# Editing a nanobody against type II secretion system protein H

An isoleucine at the end of a loop, just before a strand begins, marks a binding site on type II secretion system protein H from an unclassified Pseudomonas. Glutamates precede it in the loop, and a helix lies nearby.

The target sequence is: MNTKTIKGFTLHELLISTAIVSVLAWSMGPLGQVVAKQRLQAAHSELATLISMARWQAMTNTSRVTLCPLQDHGRCQLPWSGTLTTFIDNNGNRTLDPGEEIIASIKLPSHTTLTWRGMNPTHSLHFSGNGMTFVSNGTFTLCHTNIDETRRITLNKQGRLKSESLNSTCPH

The starting nanobody is: QVQLVESGGGLVQVGGSLRLSCVVSGSISDDYVAGWYRQAPGKRREMVADIIDENNKYYAGSVKGRFTISRDNAKKTSYLQMNNVKPEDTGVYYCRLSTLLGYWGQGTQVTVSS

A model of the two together, with the target as the first chain:
Amino acid sequence: MNTKTIKGFTLHELLISTAIVSVLAWSMGPLGQVVAKQRLQAAHSELATLISMARWQAMTNTSRVTLCPLQDHGRCQLPWSGTLTTFIDNNGNRTLDPGEEIIASIKLPSHTTLTWRGMNPTHSLHFSGNGMTFVSNGTFTLCHTNIDETRRITLNKQGRLKSESLNSTCPH
Amino acid sequence: QVQLVESGGGLVQVGGSLRLSCVVSGSISDDYVAGWYRQAPGKRREMVADIIDENNKYYAGSVKGRFTISRDNAKKTSYLQMNNVKPEDTGVYYCRLSTLLGYWGQGTQVTVSS
């Protein structure tokens, strides 16, 4: 009956293993922050484009256009998350009714937070046929839970956007 | 590049059924709104149906109750089931993705005959 050899770790193997684990741990934070910043920038750009498109479509079609987090039954419902949709809203009821056309949509990425602070109603933006917001002026705040960067989009009554970046964490 | 290919068009008798398919190819996530539009000769293109997901389907009043939109994200395909078709359903049917860039198919002819 042959005895089995007993294997142990050498100091060299322990040092290499520790070094590999340390390099991997050190590298993961910066890569994750780069990805999160890119996702935040993309979400910011898509949201700004969706807002501008809603305004442009309202003027081009001389019709009312609504932008909101569209939920079941075609209703605009908080929170500002998931899929944001802009649609022709002919009767101005801020609900996607039968036959009303969806213009475009975007999906906010995971781990992002979008809040709106502005005039009522707070669950939707509304553009009239002249491109004015009527009463939908205010500020979107967009951030990602994993980075100290916040993006803001301010919408005035004329429907014009102002974008800025801040070095701050996600609220909440 | 994103491309949309419609299929399933053709001749169908009044009261009959037809199923259109739209296959999406290219690098795109499954988060788009898929839709079907149609254009009769001499008329503007009109919305027929849009689908966000199974709980969010929207129809033109003229087709509600007769047409059903669906999608299969695994196959990157949207479908328009046309039941009880009428002569006024004749036209070219286009699939569309309601992304910021907006994508259209080339269209497939549907002709309803008596």

All structures and effects on binding described here come from computational prediction, not laboratory measurement. Residues are numbered sequentially along each chain, without an antibody numbering scheme.

The isoleucine is target Ile102, initially contacted from the binder's CDR1, CDR2 and CDR3 loops. Each step edits the working design, meaning the best binder so far.

## Step 1: Ile52Val/Tyr59Val

In CDR2, Ile52 rests on target Ile102, and Tyr59 shares a backbone hydrogen bond with target Gly99. As a variant of the starting design, Ile52Val/Tyr59Val is predicted to be a far weaker binder and is discarded. No reliable complex emerges. The smaller side chains may loosen packing, but neither edit is tested alone.

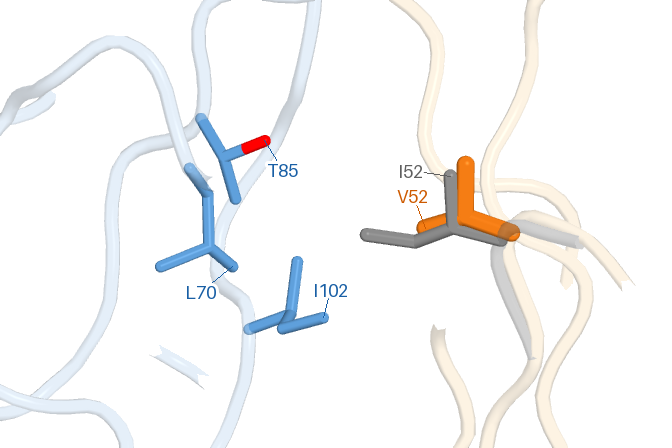
Ile52Val is overlaid on the earlier pose, with the old side chain gray, the new one orange, and target Leu70, Thr85 and Ile102 blue. Each close-up shows one of several predicted models, with close polar atoms joined by dashes; the discussion ignores those that don't recur across predictions.

## Step 2: Tyr58Met

Tyr58 in CDR2 lies against target Gly74 and Leu96. The Tyr58Met variant is expected to bind about equally well, so tyrosine stays. Methionine touches target Leu96, Asp97 and Pro98, apparently exchanging one patch of loop for a comparable one.

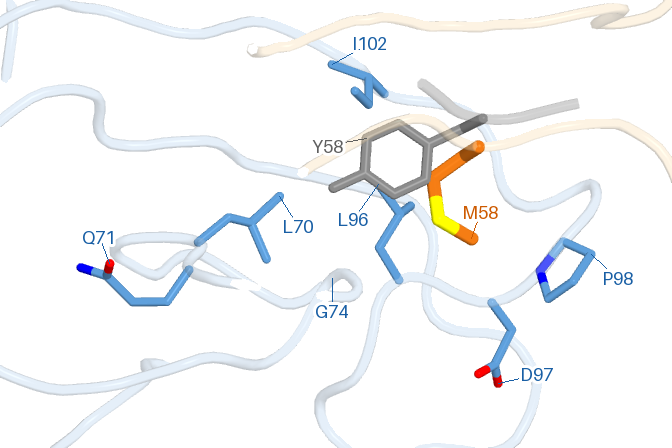
Tyr58Met is shown with target Gly74, Leu96, Asp97 and Pro98.

## Step 3: Tyr59Arg/Arg96Gly

Tyr59 bonds to target Gly99, while Arg96 in CDR3 forms a salt bridge with target Glu101 and hydrogen bonds to the backbone of Ile102 and Ile103. If Tyr59Arg/Arg96Gly is engineered in, the target is predicted to find the binder a far looser partner, and the pair is dropped. The binding geometry becomes uncertain. Glycine cannot replace arginine's polar contacts, although either edit could contribute.

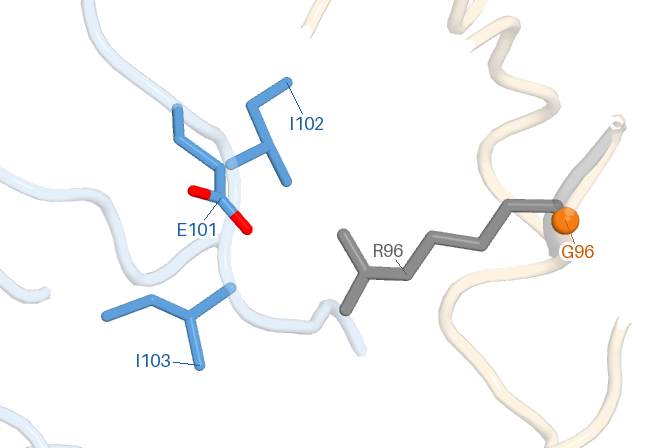
Arg96Gly is overlaid on the earlier pose beside target Glu101, Ile102 and Ile103.

## Step 4: Asn56Asp/Arg96Leu

Asn56 in CDR2 hydrogen bonds to target Asp72, and Arg96 pairs with target Glu101. Consider Asn56Asp/Arg96Leu, which greatly worsens predicted binding and is not kept. The model finds no convincing placement. Aspartate may repel target Asp72, and leucine cannot form the salt bridge.

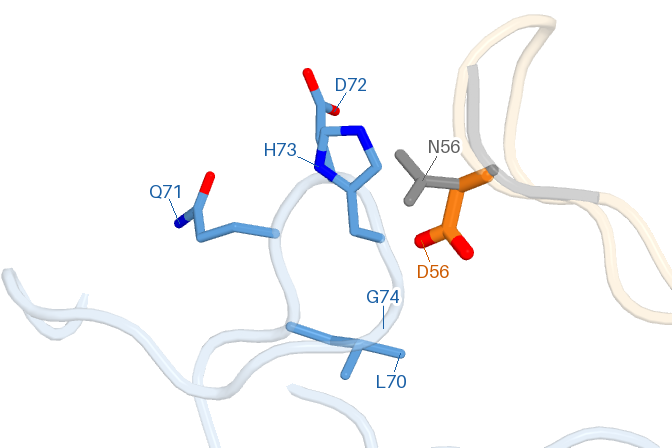
Asn56Asp is overlaid on the earlier pose near target Gln71, Asp72 and His73.

## Step 5: Asp50Tyr/Asp53Glu

In CDR2, Asp50 touches target Ile102, and Asp53 has no lasting contact. Introducing Asp50Tyr/Asp53Glu increases computed affinity, and both edits enter the working design. Tyr50 packs against target Ile102 and bonds to its backbone, while Glu53 reaches target Thr83 and hydrogen bonds there. An aromatic ring probably suits the isoleucine better than a carboxylate does, but the credit cannot be divided between the edits.

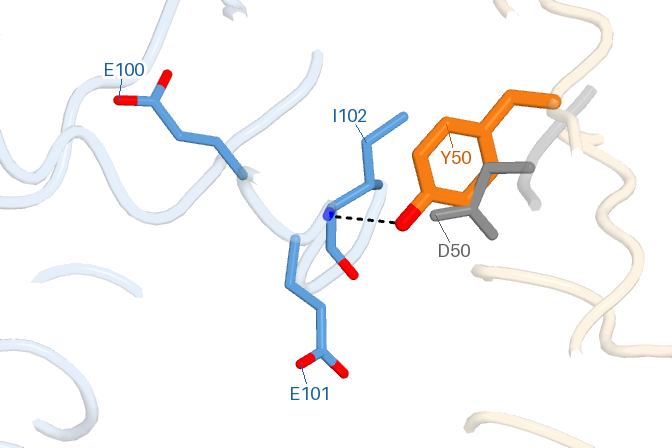
Asp50Tyr is shown with target Glu100, Glu101 and Ile102.

## Step 6: Thr99Arg

Thr99 in CDR3 only grazes the target strand from Ile103 to Ser105. As a variant of the working design, Thr99Arg is a stronger binder in the prediction and is carried forward. Arginine forms a salt bridge with Glu46 on the target helix, and its backbone pairs with that of target Ser105. These gains seem to outweigh losses elsewhere, including binder Asp31's salt bridge to target Lys107.

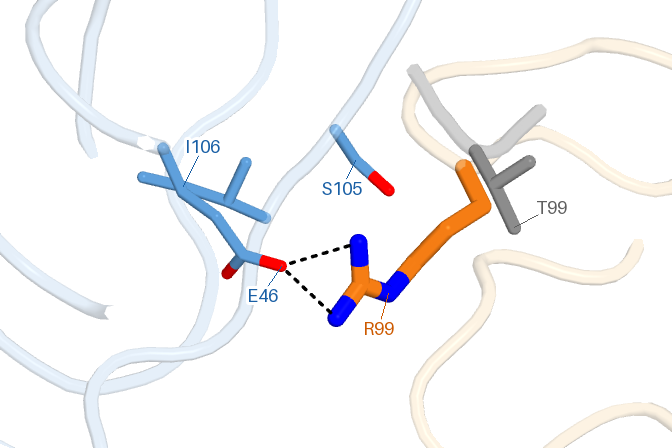
Thr99Arg is shown with target Glu46, Ser105 and Ile106.

## Step 7: Ile52Trp/Asn56His

Ile52 now sits against target Thr83, and Asn56 touches target Gln71 while bonding to the backbone of Leu70 and Asp72. The Ile52Trp/Asn56His variant is expected to bind less well and is set aside. Tryptophan still meets Thr83, but histidine merely leans on Asp72. The lost hydrogen bonds may be responsible, as may the added bulk.

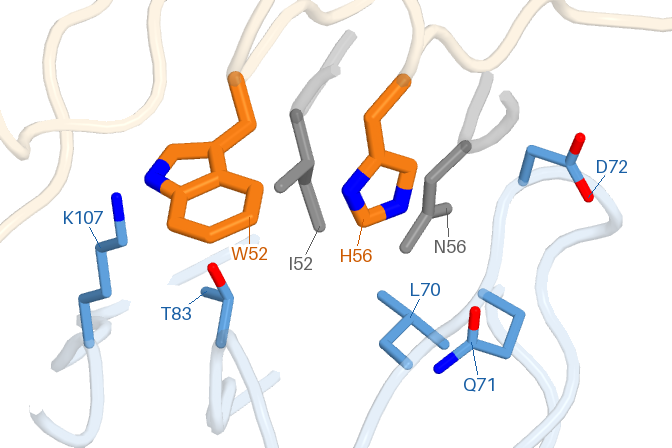
Ile52Trp/Asn56His is shown with target Leu70, Gln71, Asp72 and Thr83.

## Step 8: Tyr58Phe/Leu100Asn

Tyr58 now touches target His73. Leu100 in CDR3 nestles among target Glu46, Thr49, Leu50 and Ile106, with a backbone bond to Ser105. With Tyr58Phe/Leu100Asn built in, the target is predicted to find a much looser partner, so neither edit is kept. No dependable pose results. A polar amide probably fits poorly in leucine's largely nonpolar niche, though the missing tyrosine hydroxyl could also matter.

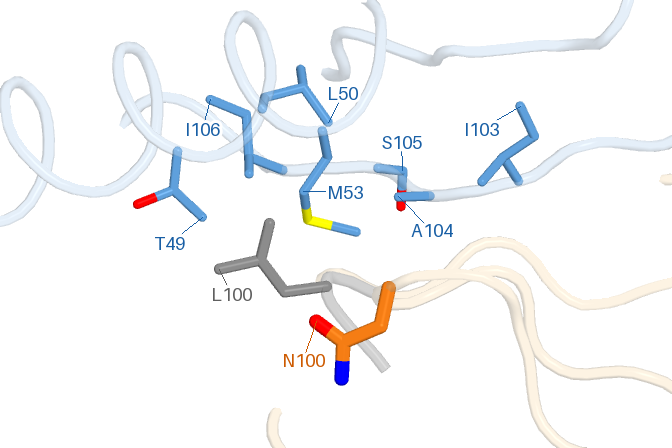
Leu100Asn is overlaid on the earlier pose among target Thr49, Leu50, Met53 and Ile106.

## Step 9: Gly102Ser

The binder's Gly102, in CDR3, makes no persistent contact. Consider Gly102Ser, which tends to leave modelled binding alone and is not adopted. Serine bonds to the backbone of target Ile103 as binder Arg96 loses its own bond there, plausibly an even trade.

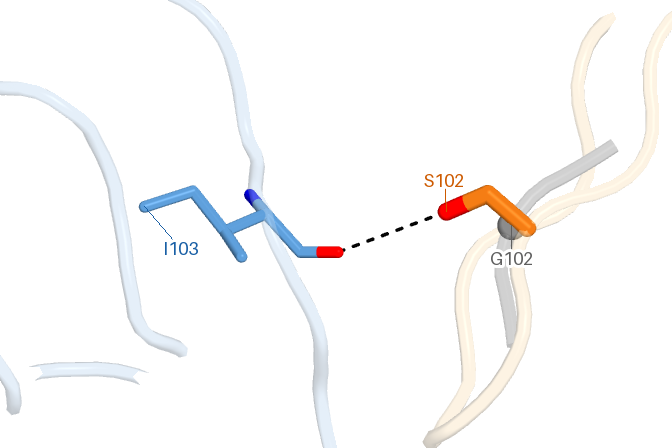
Gly102Ser is shown with target Ile103.

## Step 10: Asn55His

Asn55 in CDR2 only brushes target Asp72. Introducing Asn55His leaves predicted affinity about the same, and asparagine remains. Histidine makes equally little contact, suggesting that this position lies at the rim of the interface.

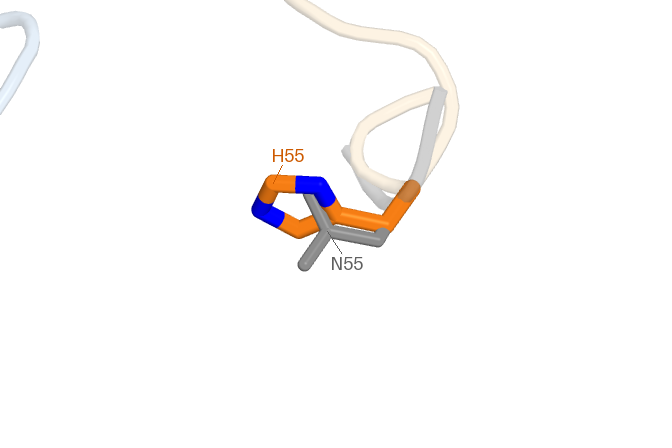
Asn55His is shown with no target residue close enough to draw.

## Step 11: Leu100Pro

Leu100 fits between the target's helix and strand and bonds to the backbone of target Ser105. As a variant of the working design, Leu100Pro is computed to be a far weaker binder and is rejected. The complex cannot be modelled with confidence. Proline has less reach, lacks an amide hydrogen and constrains the backbone, so both packing and pairing may suffer.

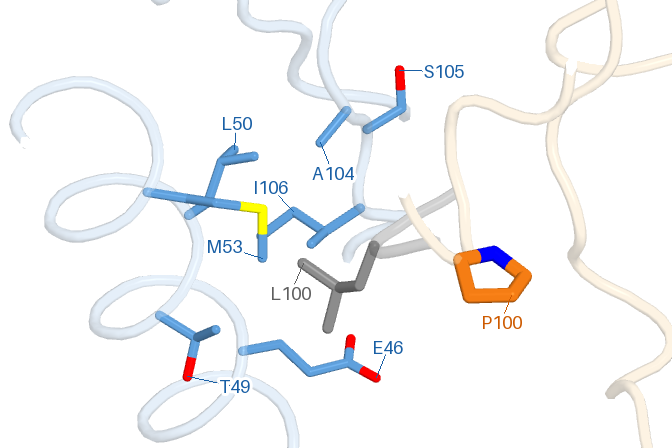
Leu100Pro is shown with target Leu50, Ser105 and Ile106.

## Step 12: Leu100Ser

The same leucine's side chain meets target Glu46, Thr49, Leu50 and Ile106. The Leu100Ser variant is expected to bind far worse, so leucine stays. Again no trustworthy pose appears. Serine can still make ordinary backbone bonds, which points to leucine's nonpolar bulk as the missing ingredient.

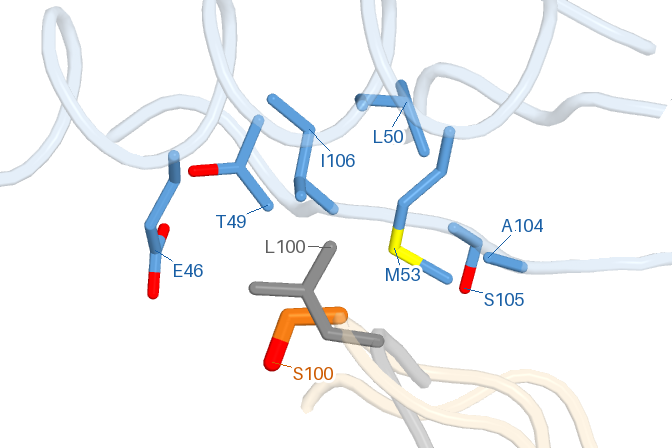
Leu100Ser is shown with target Glu46, Thr49, Leu50 and Ile106.

## Step 13: Tyr50Arg/Asn56Arg

Tyr50 lies among target Leu70, Leu96 and Ile102, and Asn56 bonds to the target backbone at Leu70 and Asp72. If Tyr50Arg/Asn56Arg is engineered in, the binder becomes a far looser partner in the model, and the pair is discarded. Its placement is unresolved. A charge among hydrophobic residues is probably costly, and arginine may be too long for asparagine's role.

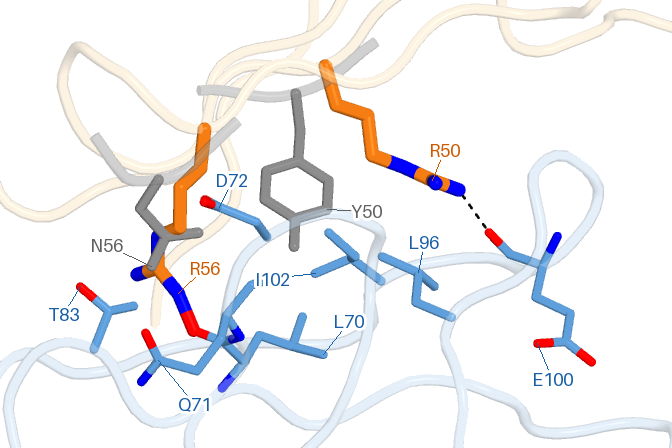
Tyr50Arg/Asn56Arg is shown with target Leu70, Asp72, Leu96 and Ile102.

## Step 14: Arg99Met

Arg99 pairs with target Glu46 and the backbone of target Ser105. Consider Arg99Met, which sharply worsens predicted binding and is not retained. Methionine loses both interactions and only skims target Ala104 and Ser105. Since it is long but neutral, length alone seems unable to replace the positive charge.

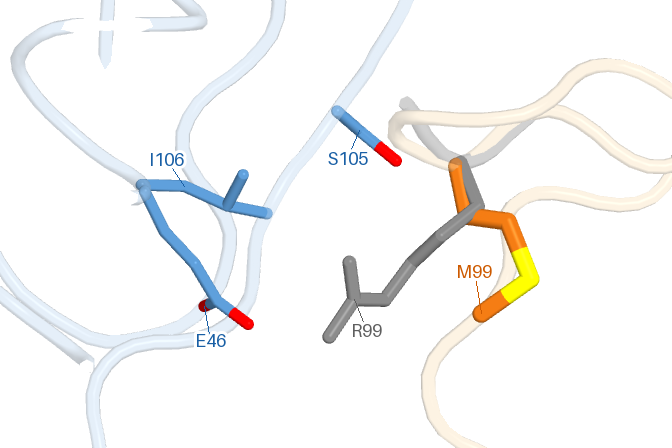
Arg99Met is shown with target Glu46, Ser105 and Ile106.

## Step 15: Tyr58Asn/Ser98Ile

Tyr58 rests on target His73, and the backbone of Ser98 in CDR3 bonds to target Ser105. Introducing Tyr58Asn/Ser98Ile raises computed affinity, and this variant becomes the working design. Asn58 keeps the His73 contact and adds a bond to its backbone. Ile98 retains the Ser105 bond and covers target Ile102 and Ala104, nonpolar neighbours suited to its branched side chain. This step alone cannot show which edit helps.

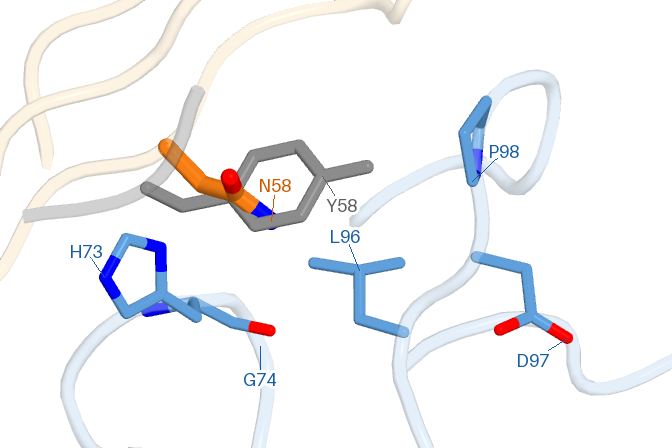
Tyr58Asn is shown with target His73, Gly74 and Leu96.

## Step 16: Arg96Asn

Arg96 holds its salt bridge to target Glu101 and a bond to the backbone of target Ile102. As a variant of the working design, Arg96Asn is predicted to be a much weaker binder and is dropped. No credible complex is found. Like glycine and leucine before it, asparagine lacks arginine's reach and charge, the likely common cause.

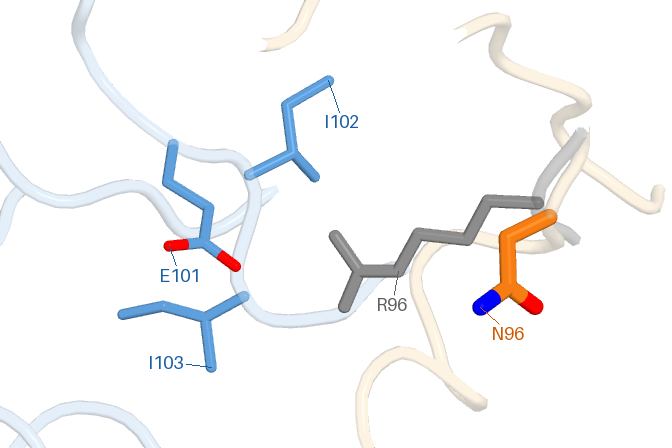
Arg96Asn is overlaid on the earlier pose beside target Glu101, Ile102 and Ile103.

## Step 17: Tyr50Ser/Asn56Tyr

Tyr50 contacts target Leu70, Leu96 and Ile102, while Asn56 bonds to the target backbone at Leu70 and Asp72. The Tyr50Ser/Asn56Tyr variant is expected to bind far worse and is left behind. The binder shifts, with Ser50 scarcely reaching Ile102 and Tyr56 settling on target His73, Gly74 and Leu96. The new ring apparently cannot make up for the packing and bonds given up.

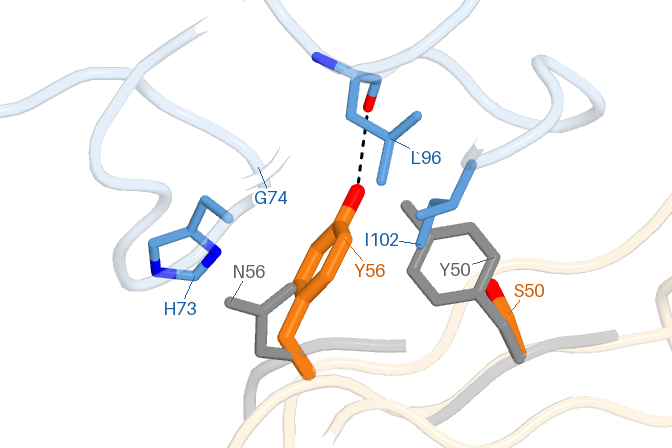
Tyr50Ser/Asn56Tyr is shown near target His73, Gly74, Leu96 and Ile102, with the old binder overlaid on the new pose.

## Step 18: Asn58Tyr

Asn58 touches target His73 and bonds to its backbone. If Asn58Tyr restores the original residue, the target is predicted to find the binder a tighter partner, and the edit is kept. The ring spreads over target Leu70, Gly74 and Leu96, and the residue bonds to the backbone of target Gln71. Broader packing probably explains the gain. This variant differs from the step 6 design only by Ser98Ile, so that edit earns the credit for step 15.

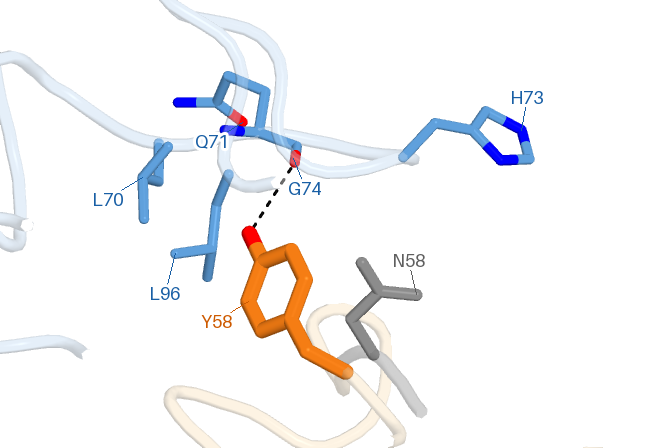
Asn58Tyr is shown with target Leu70, Gln71, His73, Gly74 and Leu96.

## Asp50Tyr/Asp53Glu/Ser98Ile/Thr99Arg

The step 18 design is the best overall, and its predicted binding is far better than that of the starting nanobody.

Its sequence is: QVQLVESGGGLVQVGGSLRLSCVVSGSISDDYVAGWYRQAPGKRREMVAYIIEENNKYYAGSVKGRFTISRDNAKKTSYLQMNNVKPEDTGVYYCRLIRLLGYWGQGTQVTVSS

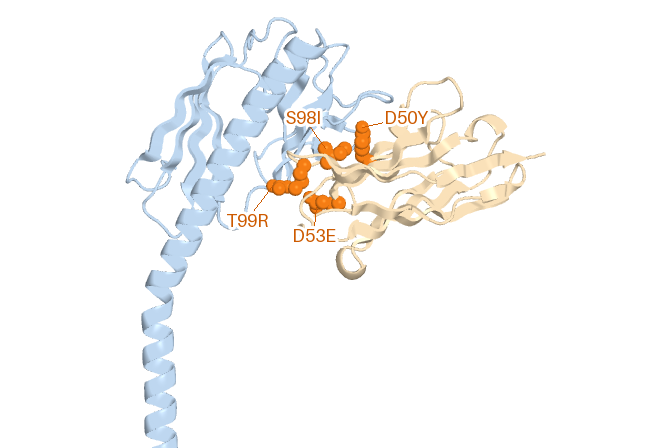
The whole final complex is shown with the target pale blue, the binder pale orange, and side chains that differ from the start as orange spheres.

The predictions favor a CDR3 whose backbone hydrogen bonds to target Ser105 while its side chains engage the surrounding surface. Binder position 98 suits a branched hydrophobic residue over target Ile102 and Ala104, and position 99 suits arginine opposite target Glu46. Position 100 suits leucine against target Thr49, Leu50, Met53 and Ile106. Binder Arg96 is also worth keeping: although it is not among the final model's steady contacts, every variant lacking it is predicted to bind far worse.

In CDR2, the predictions favor tyrosine at 50 against target Glu101 and Ile102, tyrosine at 58 over target Leu70 and Leu96, and a compact asparagine at 56 bonding to the target backbone. Binder Ile52 supplies packing against target Thr83, while the value of binder Glu53 remains uncertain. The evidence for positions 50, 52, 53 and 56 comes only from paired edits.

The models argue against removing either CDR3 arginine, placing proline or a small polar residue at binder position 100, or replacing Tyr50 and Asn56 together. They favor a binder that covers the target's nonpolar patches, bonds to its exposed backbone and meets its glutamates with positive charge.